# A nanobody against a Pseudomonas 3'-5' exonuclease

A tryptophan sits on a helix of this Pseudomonas 3'-5' exonuclease, offering a broad aromatic face and a ring NH that can donate a hydrogen bond. What should a nanobody place around it?

Target sequence: MSKPRAEVAIDLETLSTSPAAKLLSIGAVAVCAATGQTIKFYTATSVASQPVRKTDASTLDWWSTQSPDARKAFDYAHSDECPTLAEGLTQLTDWLGKLGETHDVHVWGNGADFDIGILNHAYKEISPFVPWYFRNVRDMRTLYDITKRFGLEIKVPRVGTHHNALDDAQFQADVIMESLRQLDDLASQLRAADALAAELVGSA

Starting nanobody: EVQLVESGGGLVQAGGSLRLFCAASGFTFGDYDMAWLRQAPGKRREWVALIKDTGTTSYADSVKDRFTISRDNAKNTVSLQMNSLKPEDTAIYFCAREVRKRYDLWGQGTQVTVSS

Folding the sequences together gives this model.
């Protein structure tokens, strides 16, 4: 018996584009196509707990131009109330582990080289293992390229705050689900056309 | 050559309107998020509006409901319609390309001056 898949869109807010980037927050949205179930995860990770991880001046400059509302994750990650990186990663591990008891978990980054790459690097600080199977890593950039090349128009509403990790993860999860829906529809149309063609040949 | 060129700045009276344009060249414009920022005298450069490659828009609270960002991917342009202008909107306005929380390409800026 096989577990149904869960597609987990993961989005990070960071202070660098390096694999060694300081993390500000981790947002994740799991969706199951078979059941329509959606569950969410969010944590912030304190800058103070990450003294050796990298910060880029250009990324700090970018944050300095953002409105107060858009900077909430940045501001909270600099506060004394924010969980540590180790605490945030442990919470993510527990959340994915529980999901994995009932689902075949696949994790998506946008791109995977950024989100999953940074998480891989960060996890080395607390564990020899990451909480996903390496063959189950997926990339939003590949999905966007394929759907665009085959003329699929993927339209999903964007809700919430730009550069909020949970809202961005939700948008990415919605794109995954709409892409799968459209691909399933095309596959069904092809099967119907093949069945009709087989009937026509058989009746001749 | 990769560049952004702003136009449309000038002097306008308070309550008036102005439309800024940004012409992009040398890159696949439709694949990028584009932003308008501004810098008032003595202040830091601040974000004003963003339009994603998908067409989704967002605005700073100070300009919400008065400014409208739009893009025309066929013409490789981004524009900013500015209505109900106030003296505090006086600034140099910049068009910028945003990639992974960085502005990696900037226009020269265009001056907008709103007189009281």
């Amino acid at each position: 018996m096989s577990k149904p898949r869960a597609e987990v869109a993961i989005d990070l807010e960071t202070l660098s584009t390096s694999p060694a980037a300081k993390l500000l927050s981790i947002g994740a949205v799991a969706v199951c196509a078979a059941t329509g179930q959606t569950i969410k995860f969010y944590t912030a990770t304190s800058v103070a707990s990450q003294p050796v991880r990298k910060t880029d001046a250009s990324t700090l400059d970018w944050w300095s131009t953002q409105s107060p509302d858009a900077r909430k994750a940045f501001d909270y990650a600099h506060s004394d109330e924010c969980p540590t990186l180790a605490e945030g990663l442990t919470q993510l591990t527990d959340w994915l582990g529980k999901l994995g008891e009932t689902h075949d978990v696949h994790v998506w980054g946008n791109g995977a080289d950024f989100d999953i790459g940074i998480l891989n690097h960060a996890y080395k600080e607390i564990s020899p293992f990451v909480p996903w199977y390496f063959r189950n890593v997926r990339d939003m950039r590949t999905l966007y390229d394929i759907t665009k090349r085959f003329g699929l128009e993927i339209k999903v509403p964007r809700v919430g705050t730009h550069h909020n990790a949970l809202d961005d993860a939700q948008f990415q999860a919605d794109v995954i689900m709409e892409s799968l829906r459209q691909l399933d529809d095309l596959a069904s149309q092809l099967r119907a056309a093949d069945a009709l063609a087989a009937e026509l040949v058989g009746s001749a | 050559e990769v560049q952004l060129v702003e136009s449309g700045g000038g002097l306008v009276q308070a309550g008036g309107s102005l439309r800024l344009f940004c012409a992009a060249s040398g890159f696949t414009f439709g694949d990028y998020d584009m932003a308008w920022l501004r810098q008032a005298p003595g202040k830091r450069r601040e974000w004003v509006a963003l339009i994603k490659d998908t067409g989704t828009t967002s605005y700073a609270d100070s300009v919400k409901d008065r400014f409208t960002i739009s893009r025309d991917n066929a013409k490789n342009t981004v524009s900013l319609q500015m209505n109900s202008l106030k003296p505090e909107d006086t600034a140099i306005y910049f068009c910028a390309r945003e990639v992974r929380k960085r502005y990696d390409l900037w226009g020269q800026g265009t001056q907008v001056t709103v007189s009281s």

Every structure and binding effect here is a computational prediction, with no experimental measurement behind it. Residues are numbered sequentially along each chain, without an antibody numbering scheme. Each trial makes replacements in the incumbent, the best nanobody so far, and is compared with it.

## CDR3 and neighboring loops

Problem: What happens if we replace Y with D at position 103, in CDR3?

Solution: The variant is predicted to bind far worse and is set aside. The binder's Y103 lies against the target's W62 and T65 and hydrogen-bonds to T65 and Q66. With aspartate, no reliable bound arrangement emerges. A short, charged side chain probably cannot cover the surface that the ring does.

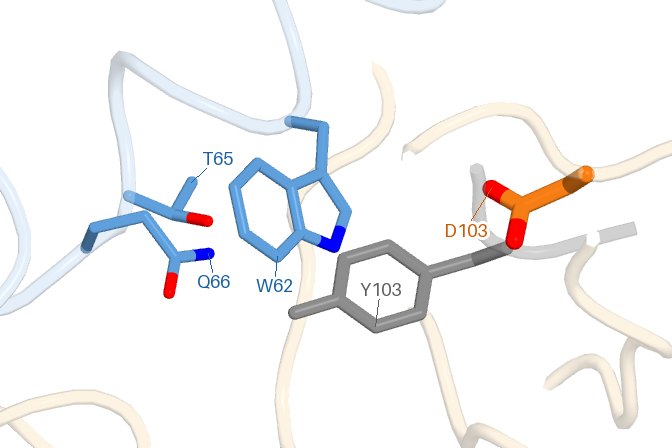
Y to D at position 103 beside target W62, T65 and Q66, with the old side chain gray, the new one orange and target residues blue. Only one of the repeated predictions is pictured each time, with dashes for its possible hydrogen bonds; the text follows the consensus of the predictions, so the two can differ.

Problem: How does L to V at position 50, in CDR2, fare?

Solution: Predicted binding is about the same, so the incumbent stays. Leucine touches the target's H162, while the shorter valine makes no consistent contact. That touch seems to contribute little.

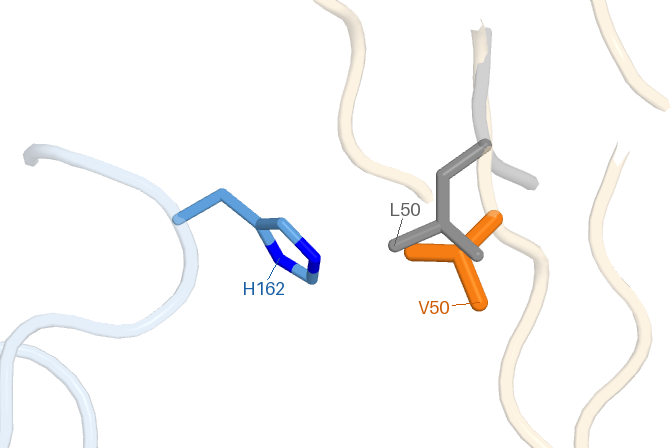
L to V at position 50, with target H162.

Problem: Suppose we combine D to N at position 31 in CDR1 with E to D at position 98 and R to P at position 102 in CDR3. What follows?

Solution: The combination scores far below the incumbent and is dropped. Originally, binder D31 has no steady contact, E98 touches and hydrogen-bonds to target W62, and R102 rests on target S58. The variant cannot be placed with confidence. Aspartate may fall short of W62, or proline may distort the loop, but we cannot tell which replacement is responsible.

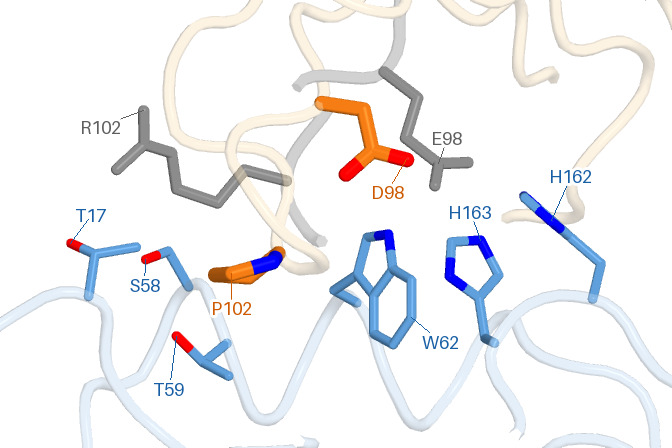
R to P at position 102 and E to D at position 98, with target residues including S58, T59 and W62.

Problem: What does K to A at position 101, in CDR3, do?

Solution: Binding is predicted to be worse, and lysine stays. Binder K101 forms a salt bridge with target E13 and lies against W62 and H163. The alanine variant has no dependable modelled position. Alanine removes both charge and bulk, so this trial cannot say which matters more.

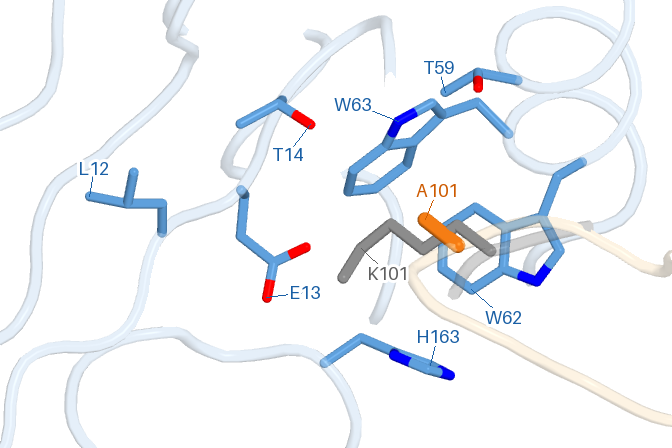
K to A at position 101, with target residues including E13, W62 and H163.

Problem: What about Y to F at position 103?

Solution: It scores level with the incumbent and is not adopted. Phenylalanine keeps the packing on target W62 and T65 but, lacking the hydroxyl, loses the hydrogen bonds to T65 and Q66. Binder K101 also picks up packing against target E13. In this background, the ring appears sufficient.

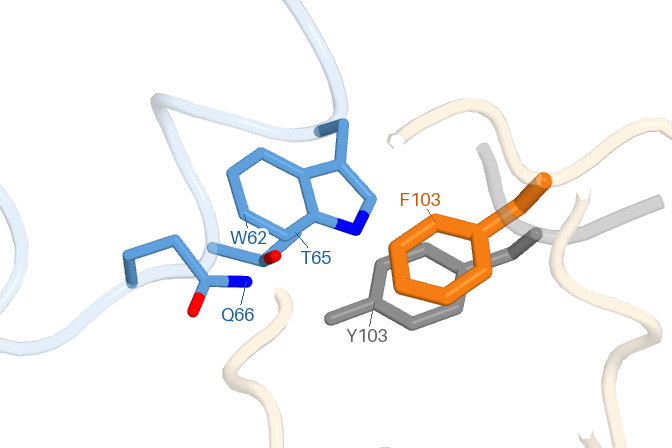
Y to F at position 103, with target W62, T65 and Q66.

## CDR2 and CDR1

Problem: What if we reverse a charge in CDR2, with K to E at position 52?

Solution: This variant is predicted to bind better and becomes the incumbent. Lysine has no lasting contact with the target, whereas glutamate forms a salt bridge with R158, on a target loop. The likely benefit is that a negative charge now faces the arginine's positive one.

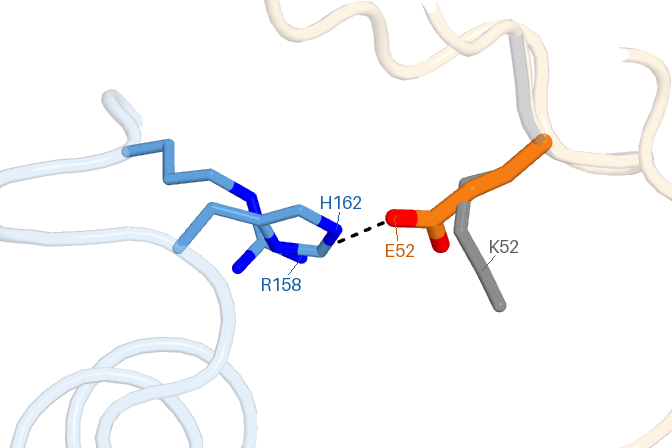
K to E at position 52, with target R158 and H162 and the old binder laid onto the new pose.

Problem: How does M to I at position 34, in CDR1, compare?

Solution: It scores above the incumbent and is carried forward. Neither side chain makes steady contact with the target. Elsewhere, binder K101 gains a backbone hydrogen bond to target T59 and packing on F114, while binder W47 loses its packing on target T65. Isoleucine may alter how the loops sit, but direct contacts do not explain the gain.

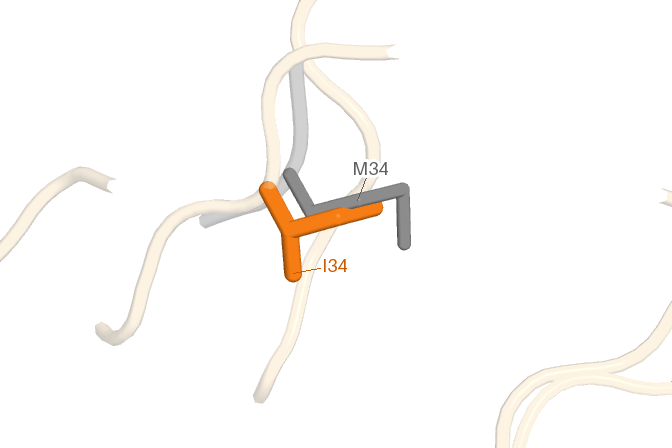
M to I at position 34, with no target residue close enough to be drawn.

## Around the target's tryptophan

Problem: With E52 and I34 in the binder, what does Y to F at position 103 do?

Solution: Now it is predicted to bind worse, so tyrosine stays. As before, the ring remains on target W62 and T65 and the hydrogen bonds to T65 and Q66 disappear. This time binder K101 also loses its new contacts with target T59 and F114. The hydroxyl's value apparently depends on the rest of the design, so a neutral result need not transfer between backgrounds.

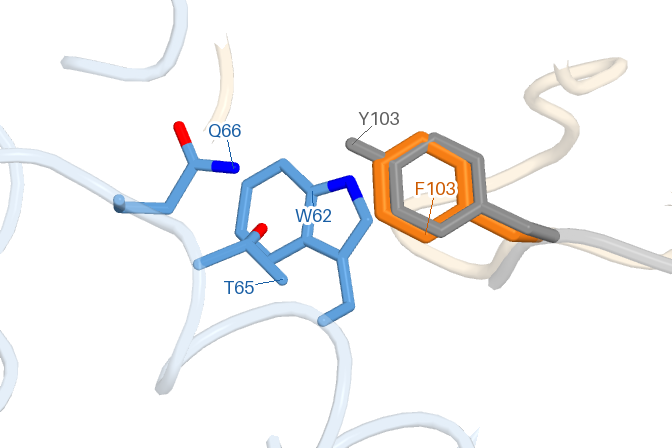
Y to F at position 103, shown with target W62, T65 and Q66.

Problem: What comes of combining L to V at position 50, K to I at position 101 and R to V at position 102?

Solution: Together they score above the incumbent, and all three are kept. Binder V50 only grazes target H162, which binder W47 now lies against. I101 gives up lysine's salt bridge with target E13, its hydrogen bond to T59 and its packing on E13 and F114, and nestles against T17, T59 and W62. V102 rests on target S58 as arginine did, and binder E98 stops packing on W62.

A branched hydrocarbon plausibly suits the tryptophan ring and the threonine methyl groups, although no single replacement can take the credit. The salt bridge with E13 is evidently dispensable in this combination, which suggests that alanine at position 101 may simply have been too small.

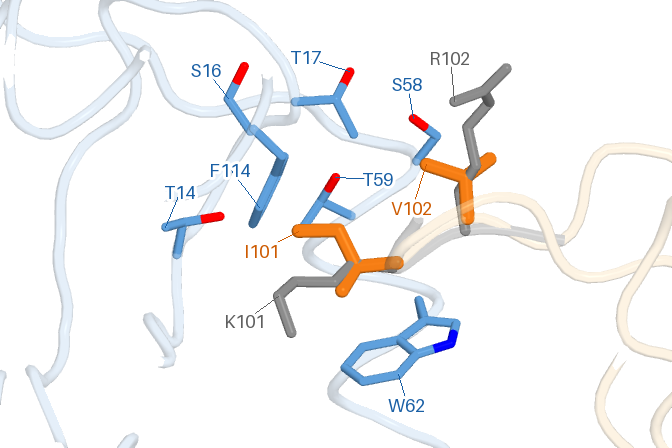
K to I at position 101 and R to V at position 102, with target residues including T17, S58, T59 and W62.

Problem: What happens with E to V at position 98, in CDR3?

Solution: The prediction is for worse binding, and glutamate is retained. Binder E98 hydrogen-bonds to target W62, whereas valine hardly reaches it and has no side-chain acceptor. The tryptophan seems to favor a polar partner here, alongside the nonpolar contacts on its ring.

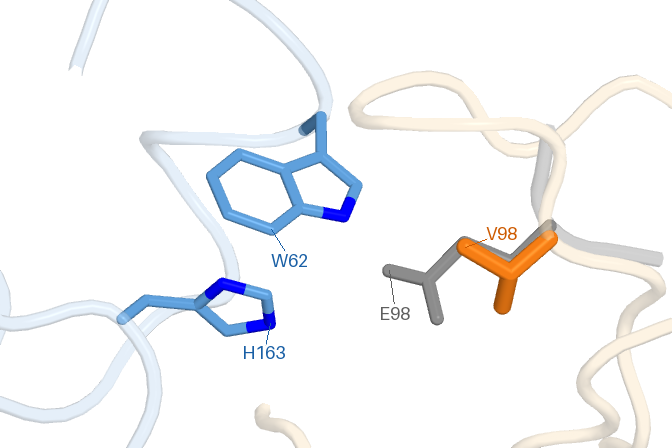
E to V at position 98, with target W62 and H163.

Problem: Consider E to K at position 52, T to D at position 54 and V to R at position 102, made together. How do they fare?

Solution: The variant falls below the incumbent in score and is discarded. Binder K52 lies against target R158, putting like charges together where there was a salt bridge. Binder T54 packs on target Y144, but D54 merely brushes R158 and F171. R102 keeps the contact with target S58. Meanwhile, binder T56 trades packing on R158 for a hydrogen bond, and binder E98 packs on target W62 again.

Repulsion at position 52 fits the earlier single replacement there, though the other two may also contribute.

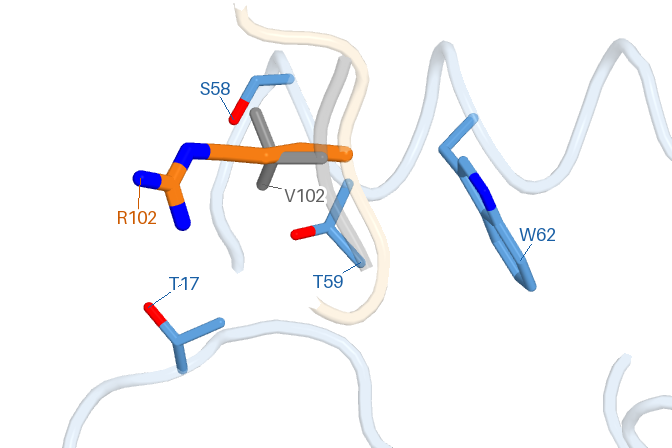
V to R at position 102, with target T17, S58, T59 and W62.

Problem: What is the effect of Y to G at position 103?

Solution: Glycine scores far below the incumbent and is rejected. Tyrosine's packing and hydrogen bonds at target W62, T65 and Q66 have no side chain to replace them, and the complex cannot be modelled reliably. Glycine may also loosen the loop. Taken with aspartate and phenylalanine, this suggests that the ring matters more than the hydroxyl.

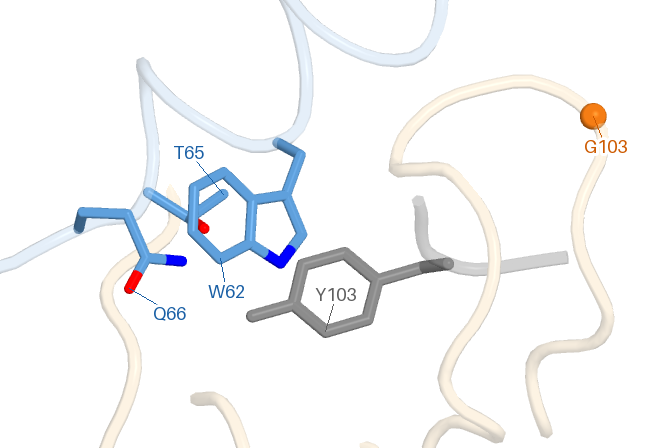
Y to G at position 103, with target W62, T65 and Q66 and the variant laid onto the earlier design's pose.

## The CDR2 edge and the middle of CDR3

Problem: What does T to I at position 56, in CDR2, bring?

Solution: Predicted binding is essentially unchanged, and threonine stays. Binder T56 touches target R158 and F171, while isoleucine touches only F171. A more hydrophobic side chain brings no net gain, even beside an aromatic ring.

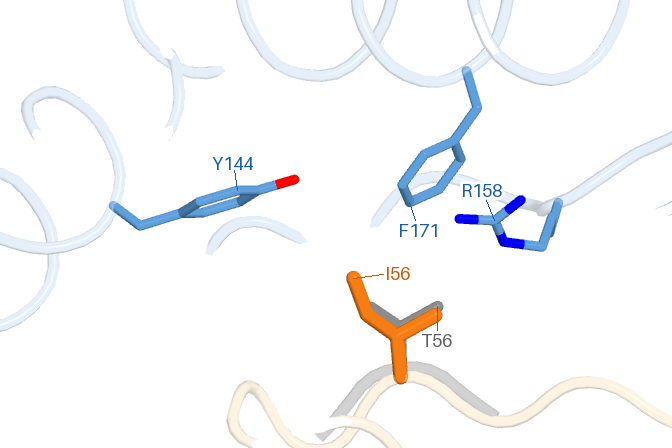
T to I at position 56, with target Y144, R158 and F171.

Problem: How does I to R at position 101 compare?

Solution: Arginine is predicted to bind worse, so isoleucine remains. R101 makes a salt bridge with target E13 and still touches W62, and binder E98 regains packing on W62. However, isoleucine's contacts with target T17 and T59 are lost. Close nonpolar packing appears to be worth more here than the ion pair, perhaps because moving charges out of water is costly.

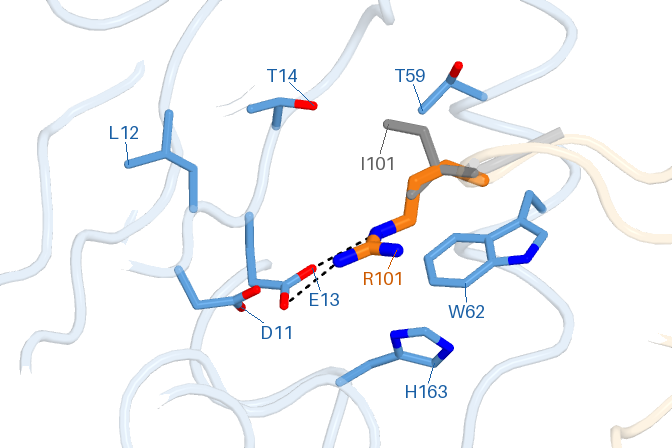
I to R at position 101, with target residues including E13, T59 and W62.

Problem: What about T to N at position 56?

Solution: The two designs score about alike, and the incumbent stands. Like isoleucine, asparagine keeps the contact with target F171 and loses the one with R158. Polarity seems to matter little at this position.

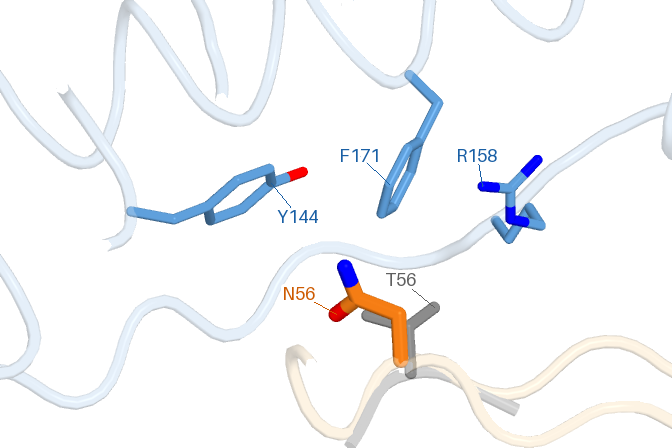
T to N at position 56, with target Y144, R158 and F171.

Problem: And how does T to Q at position 56 fare?

Solution: It scores on a par with the incumbent and is not taken up. Glutamine stays against target F171, no longer packs on R158, and reaches the backbone of target I154 with a hydrogen bond. That bond may only repay the cost of fixing a flexible side chain in place.

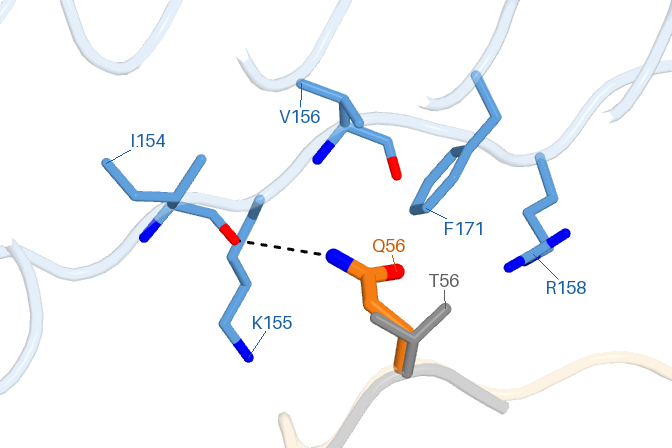
T to Q at position 56, with target residues including I154, R158 and F171.

## The whole interface

The best design carries M to I at position 34, L to V at 50, K to E at 52, K to I at 101 and R to V at 102. It is predicted to bind far better than the starting nanobody, with a confidently modelled interface.

Final nanobody: EVQLVESGGGLVQAGGSLRLFCAASGFTFGDYDIAWLRQAPGKRREWVAVIEDTGTTSYADSVKDRFTISRDNAKNTVSLQMNSLKPEDTAIYFCAREVRIVYDLWGQGTQVTVSS

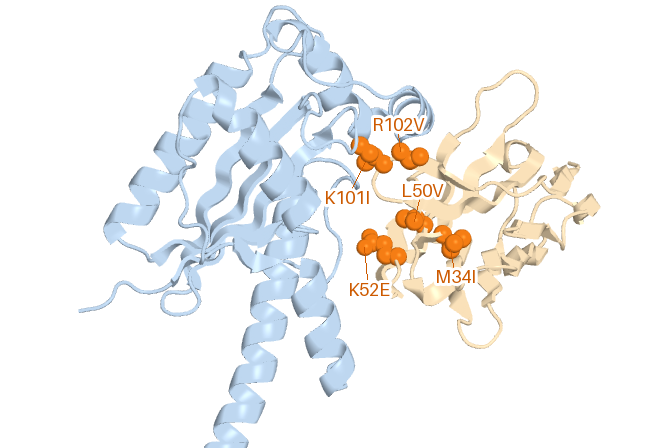
The final complex, with the target pale blue, the binder pale orange and side chains that differ from the start as orange spheres.

What does this target want? Around its W62, the predictions favor an aromatic ring at binder position 103, preferably tyrosine, which also hydrogen-bonds to target T65 and Q66. They favor glutamate over valine at position 98 and a branched nonpolar side chain at 101, against target T17, T59 and W62. Opposite target R158, they favor a negative charge at binder position 52. Isoleucine at 34 seems to help indirectly, while positions 50 and 56 tolerate the alternatives tried.

The final model also pairs binder D53 with target R141 and binder R100 with target D113, and sets binder L37 and W47 at target T65, but no trial replaces these residues. The predictions argue against stripping the ring from position 103, putting alanine or arginine at 101, removing the hydrogen-bond acceptor at 98, or facing target R158 with a positive charge.